Q: How can an antibody grip a largely helical surface where nonpolar side chains lie among charged groups and exposed backbone? The target is a peptidoglycan-binding protein from an unclassified Streptomyces, possibly a single domain.

Target: MLSVGSRGPDVVDLQQRLQGIGLYTGAADGYFDVSLQTALRRYQTARNIPQEDGAYGPLTRVVLTAETG

Starting antibody Fv: VH: QVQLVESGGGVVQPGRSLRLSCAASGFTLSKYSMHWVRQAPGKGLEWVAVIYSGIDVKYYTDSVKGRFTISRDNSKNTLYLQMNTLRAEDTAVYYCARRMKRKGRLYTHAMGVWGKGTTVTVSS VL: DIQMTQSPSSLSASVGDRVTITCRASQSVFKLLNWYQQKPGKAPKLLIYAASSLQSGVPSRFSGSGSGTDFTLTISSLQPEDFATYYCQQEFYYPLTFGGGTKVEIK

This is the structural model for those sequences.
Amino acid sequence: MLSVGSRGPDVVDLQQRLQGIGLYTGAADGYFDVSLQTALRRYQTARNIPQEDGAYGPLTRVVLTAETG
Amino acid sequence: QVQLVESGGGVVQPGRSLRLSCAASGFTLSKYSMHWVRQAPGKGLEWVAVIYSGIDVKYYTDSVKGRFTISRDNSKNTLYLQMNTLRAEDTAVYYCARRMKRKGRLYTHAMGVWGKGTTVTVSS
Amino acid sequence: DIQMTQSPSSLSASVGDRVTITCRASQSVFKLLNWYQQKPGKAPKLLIYAASSLQSGVPSRFSGSGSGTDFTLTISSLQPEDFATYYCQQEFYYPLTFGGGTKVEIK
Repeated sequence: MLSVGSRGPDVVDLQQRLQGIGLYTGAADGYFDVSLQTALRRYQTARNIPQEDGAYGPLTRVVLTAETG
Repeated sequence: QVQLVESGGGVVQPGRSLRLSCAASGFTLSKYSMHWVRQAPGKGLEWVAVIYSGIDVKYYTDSVKGRFTISRDNSKNTLYLQMNTLRAEDTAVYYCARRMKRKGRLYTHAMGVWGKGTTVTVSS
Repeated sequence: DIQMTQSPSSLSASVGDRVTITCRASQSVFKLLNWYQQKPGKAPKLLIYAASSLQSGVPSRFSGSGSGTDFTLTISSLQPEDFATYYCQQEFYYPLTFGGGTKVEIK
């Protein structure tokens, strides 16, 4: 599970997928900040995933990777 | 020759069930998100359901939740819509549609391939 | 649910005219808006995806613009084969929703 403060290549992957949808406009720099969290919450609301609110967990990962695969 | 062909429409009484089929040719159906869209006589388009590629993630419009089930059979390269407890307002032409191919880093759910439609009439 | 309001509901224009159709979402859908063409008795056909990207095989006289809540489909020089109904469709929020359609008639 990734959240604000997480770093590394998994964060880069998340950033790039949300950029591809058009929800994240920041850099894919591997740093999970509040702007990434905001984009992630918007995605989760649109997909009815309230359980992971602002965190990148297994439910969000399954749906997002299926859409961006 | 990417093609989608719907079948299984007909005239049925309210409360009955019907299963629509959508046979895919020229591509592997399980590699794409697949949709059902309907159009009531003289009306606009209404999105009904989607099943995601490669996984069992599904979404439905509210008026069909609990009554309709989208599914696929990969061995037959065929999409289904099981319609239970049919109502008069379900009367429509039903289209199956495929998500377009990926374009670089741009991800979209736009429906790039459509079938000809099959007509469902629910009347007493 | 996201309401998609198209304007106008119908229009009549001459060959060669510039035609503009608008679509308004009840809340932001970012750039996740598509345009479809449907001719009488036929299935819809994708024209524009992601607000402004032209689908392969669609004539360059079609263009799309907008983001957020306000979107426009433009036909720069109307042709006889452009007689059809046009639908916008947002793809961000479930249920996916279409606009009510704009019927274009050619004199």

A: It has to cover the greasy patches while giving buried polar groups hydrogen-bond partners. The structures and outcomes here are all model predictions, untested by experiment. Numbering is sequential along each chain, and each step mutates the template, the best design so far.

Q: Would you expect heavy-chain Tyr59Asp to destabilise the complex?

A: Yes, it is predicted to be strongly destabilised. The tyrosine rests against target Arg47 and hydrogen-bonds to its backbone. Aspartate is probably too short to do the same, despite its complementary charge, though this variant cannot be placed reliably on the target.

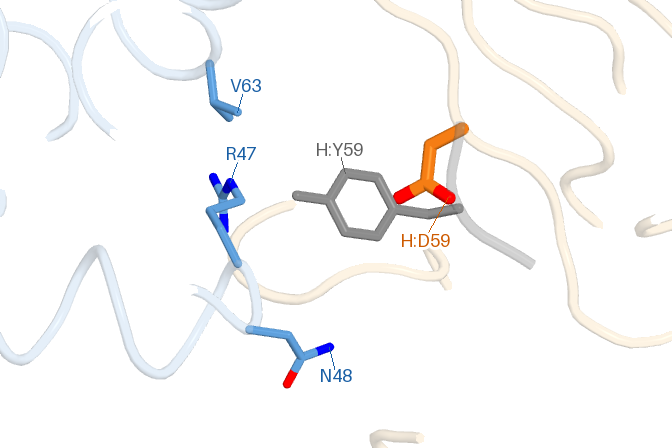
Heavy-chain Tyr59Asp, with the old side chain gray, the new one orange, and target Arg47, Asn48 and Val63 blue. These views use one predicted model apiece and draw its polar contacts as dashes; only those that persist from model to model count as bonds in the text.

Q: Is light-chain Leu32Glu a gain-of-affinity mutation?

A: No, it reduces predicted affinity. Either residue only grazes target Ile21, but heavy-chain Tyr107 loses its hydrogen bonds to target Gly20 and Thr68. The charge may unsettle that loop.

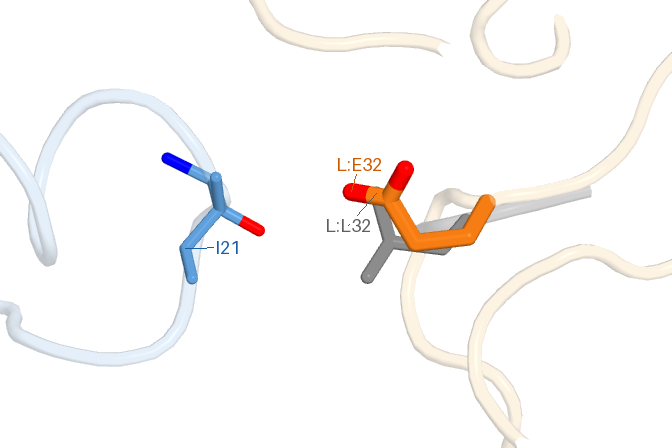
Light-chain Leu32Glu beside target Ile21.

Q: Claim: light-chain Tyr93Ile binds better than the template. Agree or disagree?

A: Agree, it is predicted to bind better and becomes the template. Both side chains at this CDR-L3 position lie against target Ala46, so the contacts leave the gain unexplained.

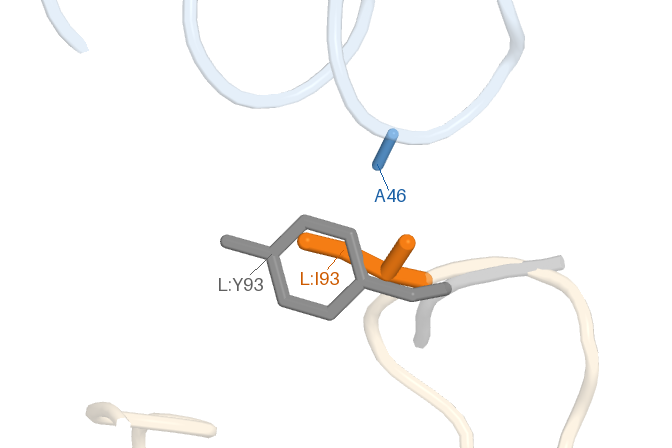
Light-chain Tyr93Ile beside target Ala46.

Q: How does heavy-chain Ser33Phe alter the interaction?

A: The modelled interaction is enhanced, and the mutation is kept. Serine in CDR-H1 has no lasting contact, whereas phenylalanine reaches target Ala66 and Glu67, plausibly covering their nonpolar carbons.

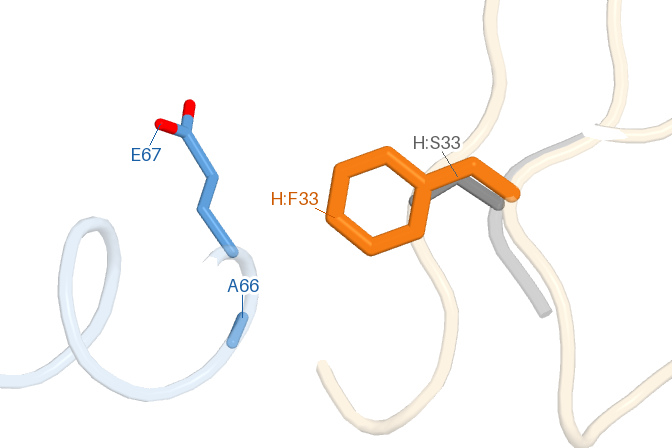
Heavy-chain Ser33Phe with target Ala66 and Glu67.

Q: With light-chain Leu96Phe, does the binder become less sticky?

A: No, it is predicted to become far stickier, and this joins the template. Leucine makes no consistent contact, and phenylalanine only brushes target Arg47. That hardly explains so large a gain; the ring might brace neighbouring loops.

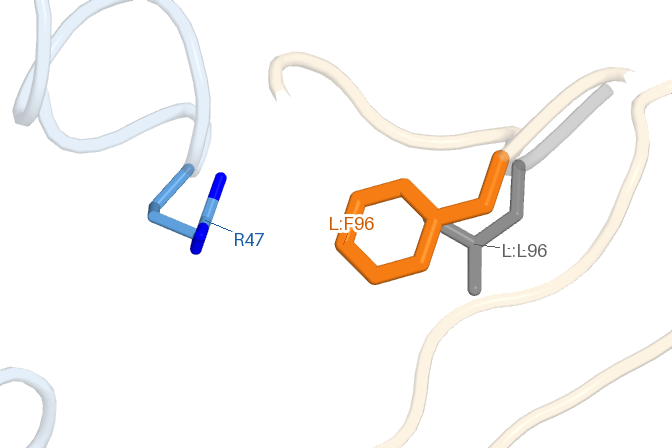
Light-chain Leu96Phe beside target Arg47.

Q: Would you expect light-chain Tyr94Gln to destabilise the complex?

A: Yes, severely, according to the prediction. Tyrosine lies against target Arg47, while glutamine only skims it and Ala46. Heavy-chain His109 also loses a hydrogen bond that it makes to target Glu67 in the template. The flat ring probably supports the arginine better than a flexible amide.

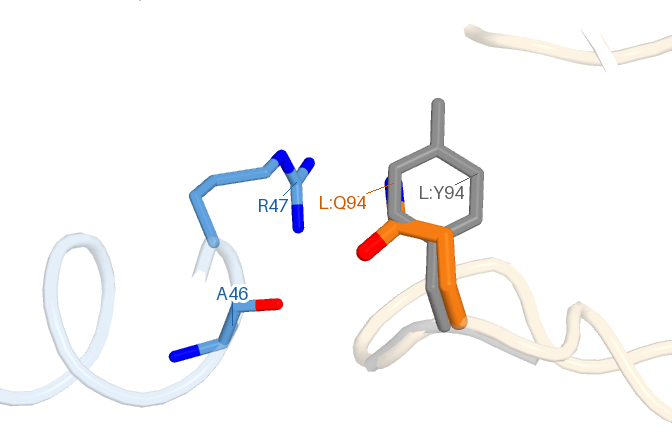
Light-chain Tyr94Gln with target Ala46 and Arg47.

Q: Does light-chain Leu32Gln gain affinity?

A: No, computed affinity falls. In the current template, this CDR-L1 leucine nestles against target Leu23. Glutamine exchanges that nonpolar contact for a hydrogen bond to the backbone of target Ile21, apparently a poor trade.

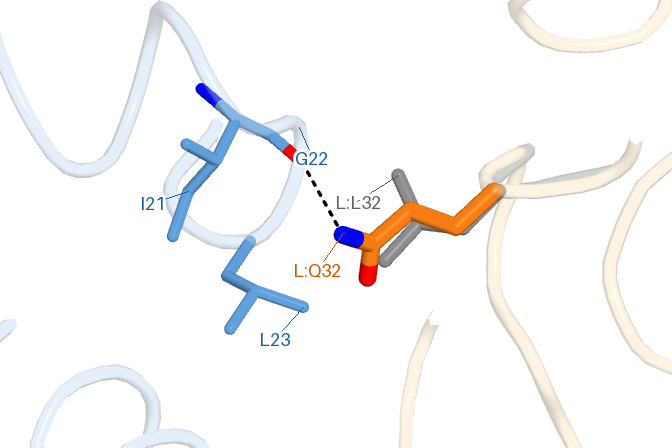
Light-chain Leu32Gln with target Ile21, Gly22 and Leu23.

Q: Claim: heavy-chain Gly112Asp makes a better binder. Agree or disagree?

A: Disagree; predicted binding is about equal, so the template keeps glycine. Neither residue holds a contact with the target from this CDR-H3 position.

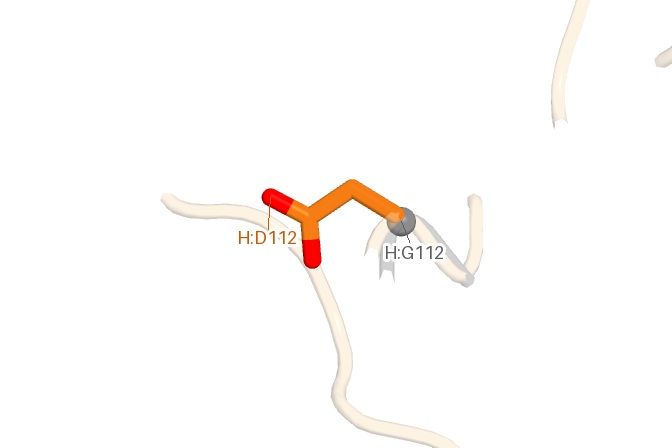
Heavy-chain Gly112Asp, with no target residue near enough to draw.

Q: State how light-chain Leu32Phe alters the interaction.

A: The modelled interaction is greatly diminished. Phenylalanine keeps the contact with target Leu23 and adds Ile21, and the heavy chain gains contacts too, but light-chain Phe92 comes away from target Arg42. The larger ring may shift the fit unfavorably.

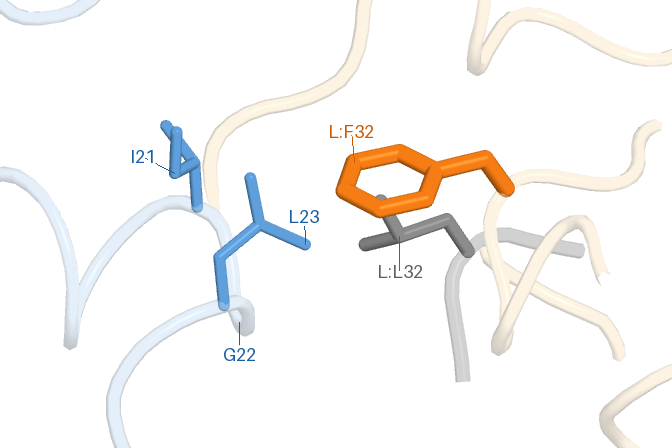
Light-chain Leu32Phe with target Ile21, Gly22 and Leu23.

Q: Does heavy-chain Ile55Ala make the binder less sticky?

A: No, it is predicted to be about as sticky, and isoleucine stays. From CDR-H2, isoleucine covers target Val62 and Ala66, which alanine scarcely reaches. That contact seems to contribute little.

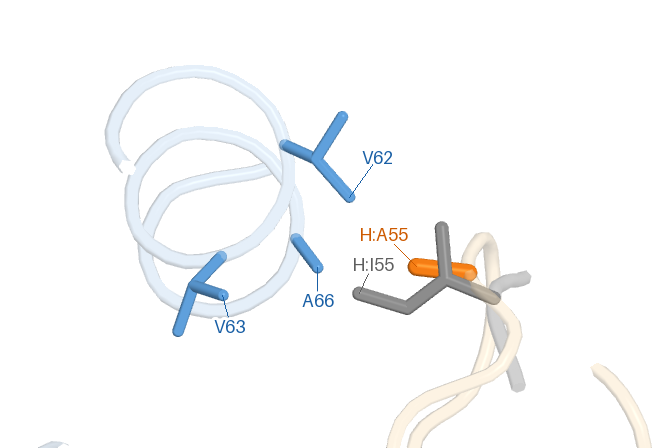
Heavy-chain Ile55Ala with target Val62, Val63 and Ala66.

Q: Would heavy-chain Tyr107Glu destabilise the complex?

A: Yes, a large loss of stability is predicted. Glutamate preserves this CDR-H3 residue's backbone hydrogen bond to target Gly20 and its contacts with Gly20 and Thr68, even adding Ile21. However, light-chain Leu32 and Phe92 lose touch with target Leu23 and Arg42, respectively. Partly burying a charge may also be costly.

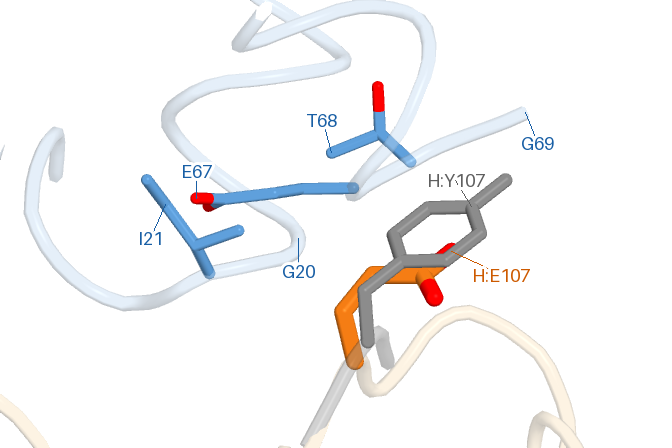
Heavy-chain Tyr107Glu with target Gly20, Ile21 and Thr68.

Q: Is heavy-chain Tyr52Gly a gain-of-affinity mutation?

A: No, predicted affinity drops. Tyrosine presses against target Glu67 and hydrogen-bonds to it. Glycine does neither, and heavy-chain Arg99 also stops packing there, probably leaving the glutamate less well held.

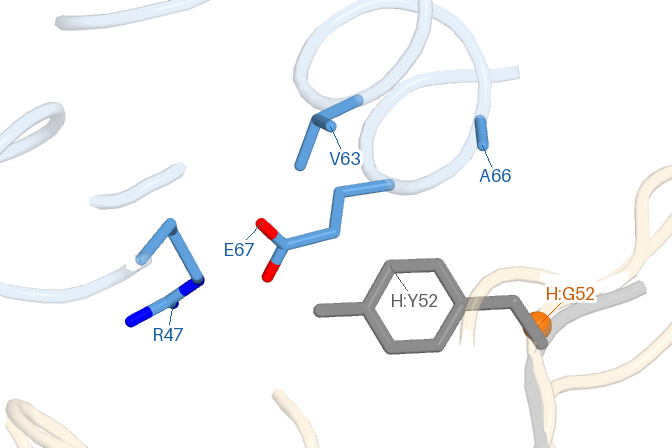
Heavy-chain Tyr52Gly with target Val63, Ala66 and Glu67.

Q: Claim: heavy-chain Tyr107Asp binds better than the template. Agree or disagree?

A: Disagree; it is predicted to bind far worse. Aspartate retains the contacts with target Gly20 and Thr68 and adds a hydrogen bond to the Gly69 backbone, so contacts alone do not explain it. As with glutamate, losing the ring or stripping water from a carboxylate may be responsible.

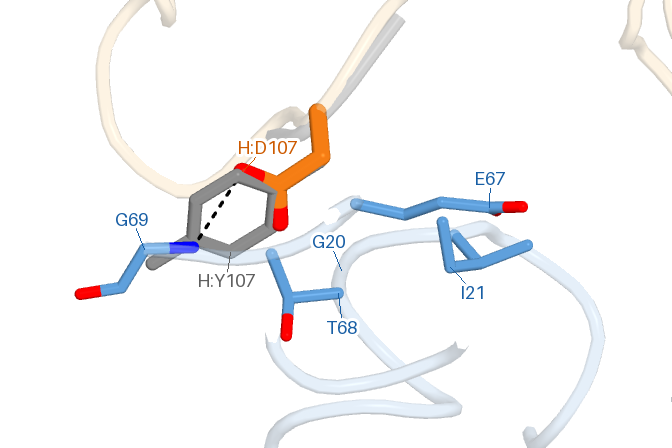
Heavy-chain Tyr107Asp with target Gly20, Thr68 and Gly69.

Q: How does heavy-chain His109Tyr alter the interaction?

A: The computed interaction is diminished. Tyrosine keeps histidine's packing and hydrogen bonding with target Glu67 and also bonds to Arg47. Yet heavy-chain Tyr59 and Arg99 lose their packing against target Arg47 and Glu67, respectively, suggesting that the bigger ring displaces its neighbours.

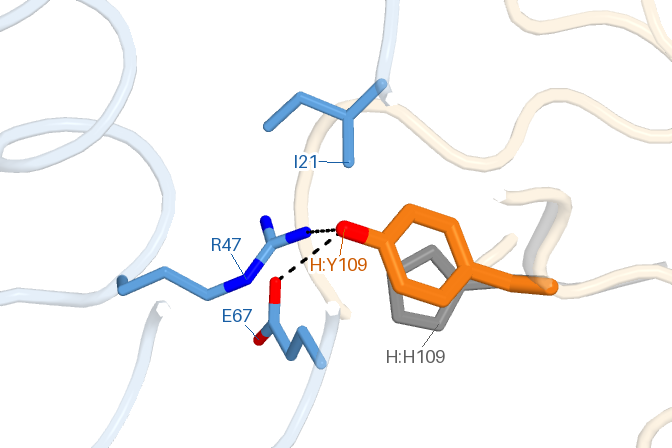
Heavy-chain His109Tyr with target Ile21, Arg47 and Glu67.

Q: With light-chain Tyr94Trp, does the binder become less sticky?

A: Yes, much less sticky in the prediction. Tryptophan still meets target Arg47 and gains a backbone hydrogen bond with Ala46, but heavy-chain Tyr59 no longer rests on that arginine. Taken with glutamine, this suggests the position needs a ring of about tyrosine's size.

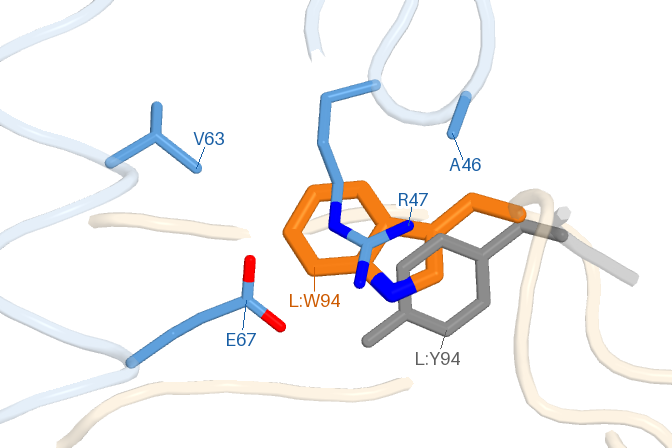
Light-chain Tyr94Trp with target Ala46, Arg47, Val63 and Glu67.

Q: Would you expect heavy-chain Phe33Leu to destabilise the complex?

A: No, predicted stability stays about the same, and phenylalanine remains. Leucine loses the contact with target Glu67 and only grazes Ala66. Heavy-chain Tyr52 regains target Val63 and heavy-chain Tyr107 bonds to the backbone of target Thr68, which may compensate. The ring itself appears dispensable.

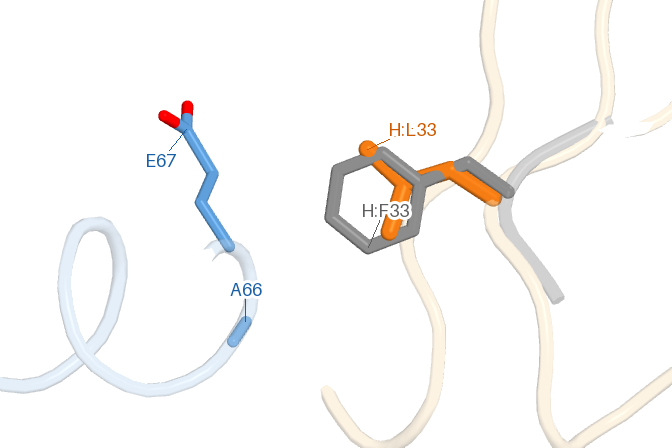
Heavy-chain Phe33Leu with target Ala66 and Glu67.

Q: Which design is best overall?

A: The one carrying heavy-chain Ser33Phe + light-chain Tyr93Ile + light-chain Leu96Phe. It is predicted to bind far better than the start, with a confidently modelled interface.

Final design: VH: QVQLVESGGGVVQPGRSLRLSCAASGFTLSKYFMHWVRQAPGKGLEWVAVIYSGIDVKYYTDSVKGRFTISRDNSKNTLYLQMNTLRAEDTAVYYCARRMKRKGRLYTHAMGVWGKGTTVTVSS VL: DIQMTQSPSSLSASVGDRVTITCRASQSVFKLLNWYQQKPGKAPKLLIYAASSLQSGVPSRFSGSGSGTDFTLTISSLQPEDFATYYCQQEFIYPFTFGGGTKVEIK

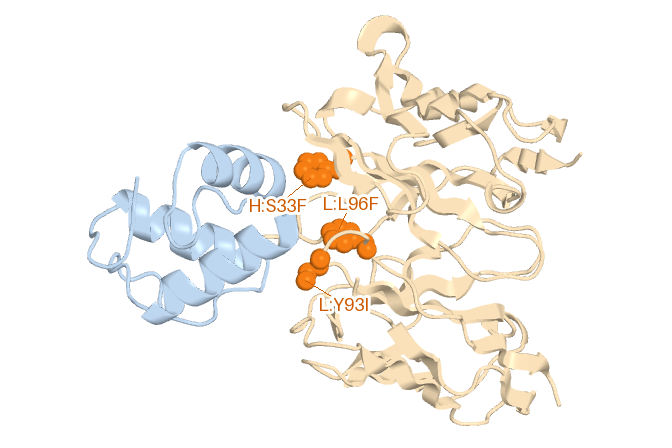
The final complex, with the target pale blue, the binder pale orange and the side chains that differ from the start as orange spheres.

Q: What does this target want from a binder?

A: The predictions favor close packing and hydrogen bonds around target Arg47 and Glu67. Heavy-chain Tyr59 and light-chain Tyr94 hold the arginine, while heavy-chain Tyr52, Arg99 and His109 engage the glutamate. Heavy-chain Tyr107 lays a neutral ring by target Gly20 and Thr68, and light-chain Phe30, Leu32 and Phe92 cover target Leu23.

They also favor a sizeable nonpolar residue at heavy-chain 33, isoleucine at light-chain 93 and especially phenylalanine at light-chain 96. Heavy-chain 55 and 112 tolerate the mutations tried.

They argue against acids at heavy-chain 59 and 107, polar or bulkier replacements for light-chain Leu32, removing the ring at heavy-chain 52 or light-chain 94, and enlarging it at light-chain 94 or heavy-chain 109. An added hydrogen bond appears to be worth less here than preserving the surrounding fit.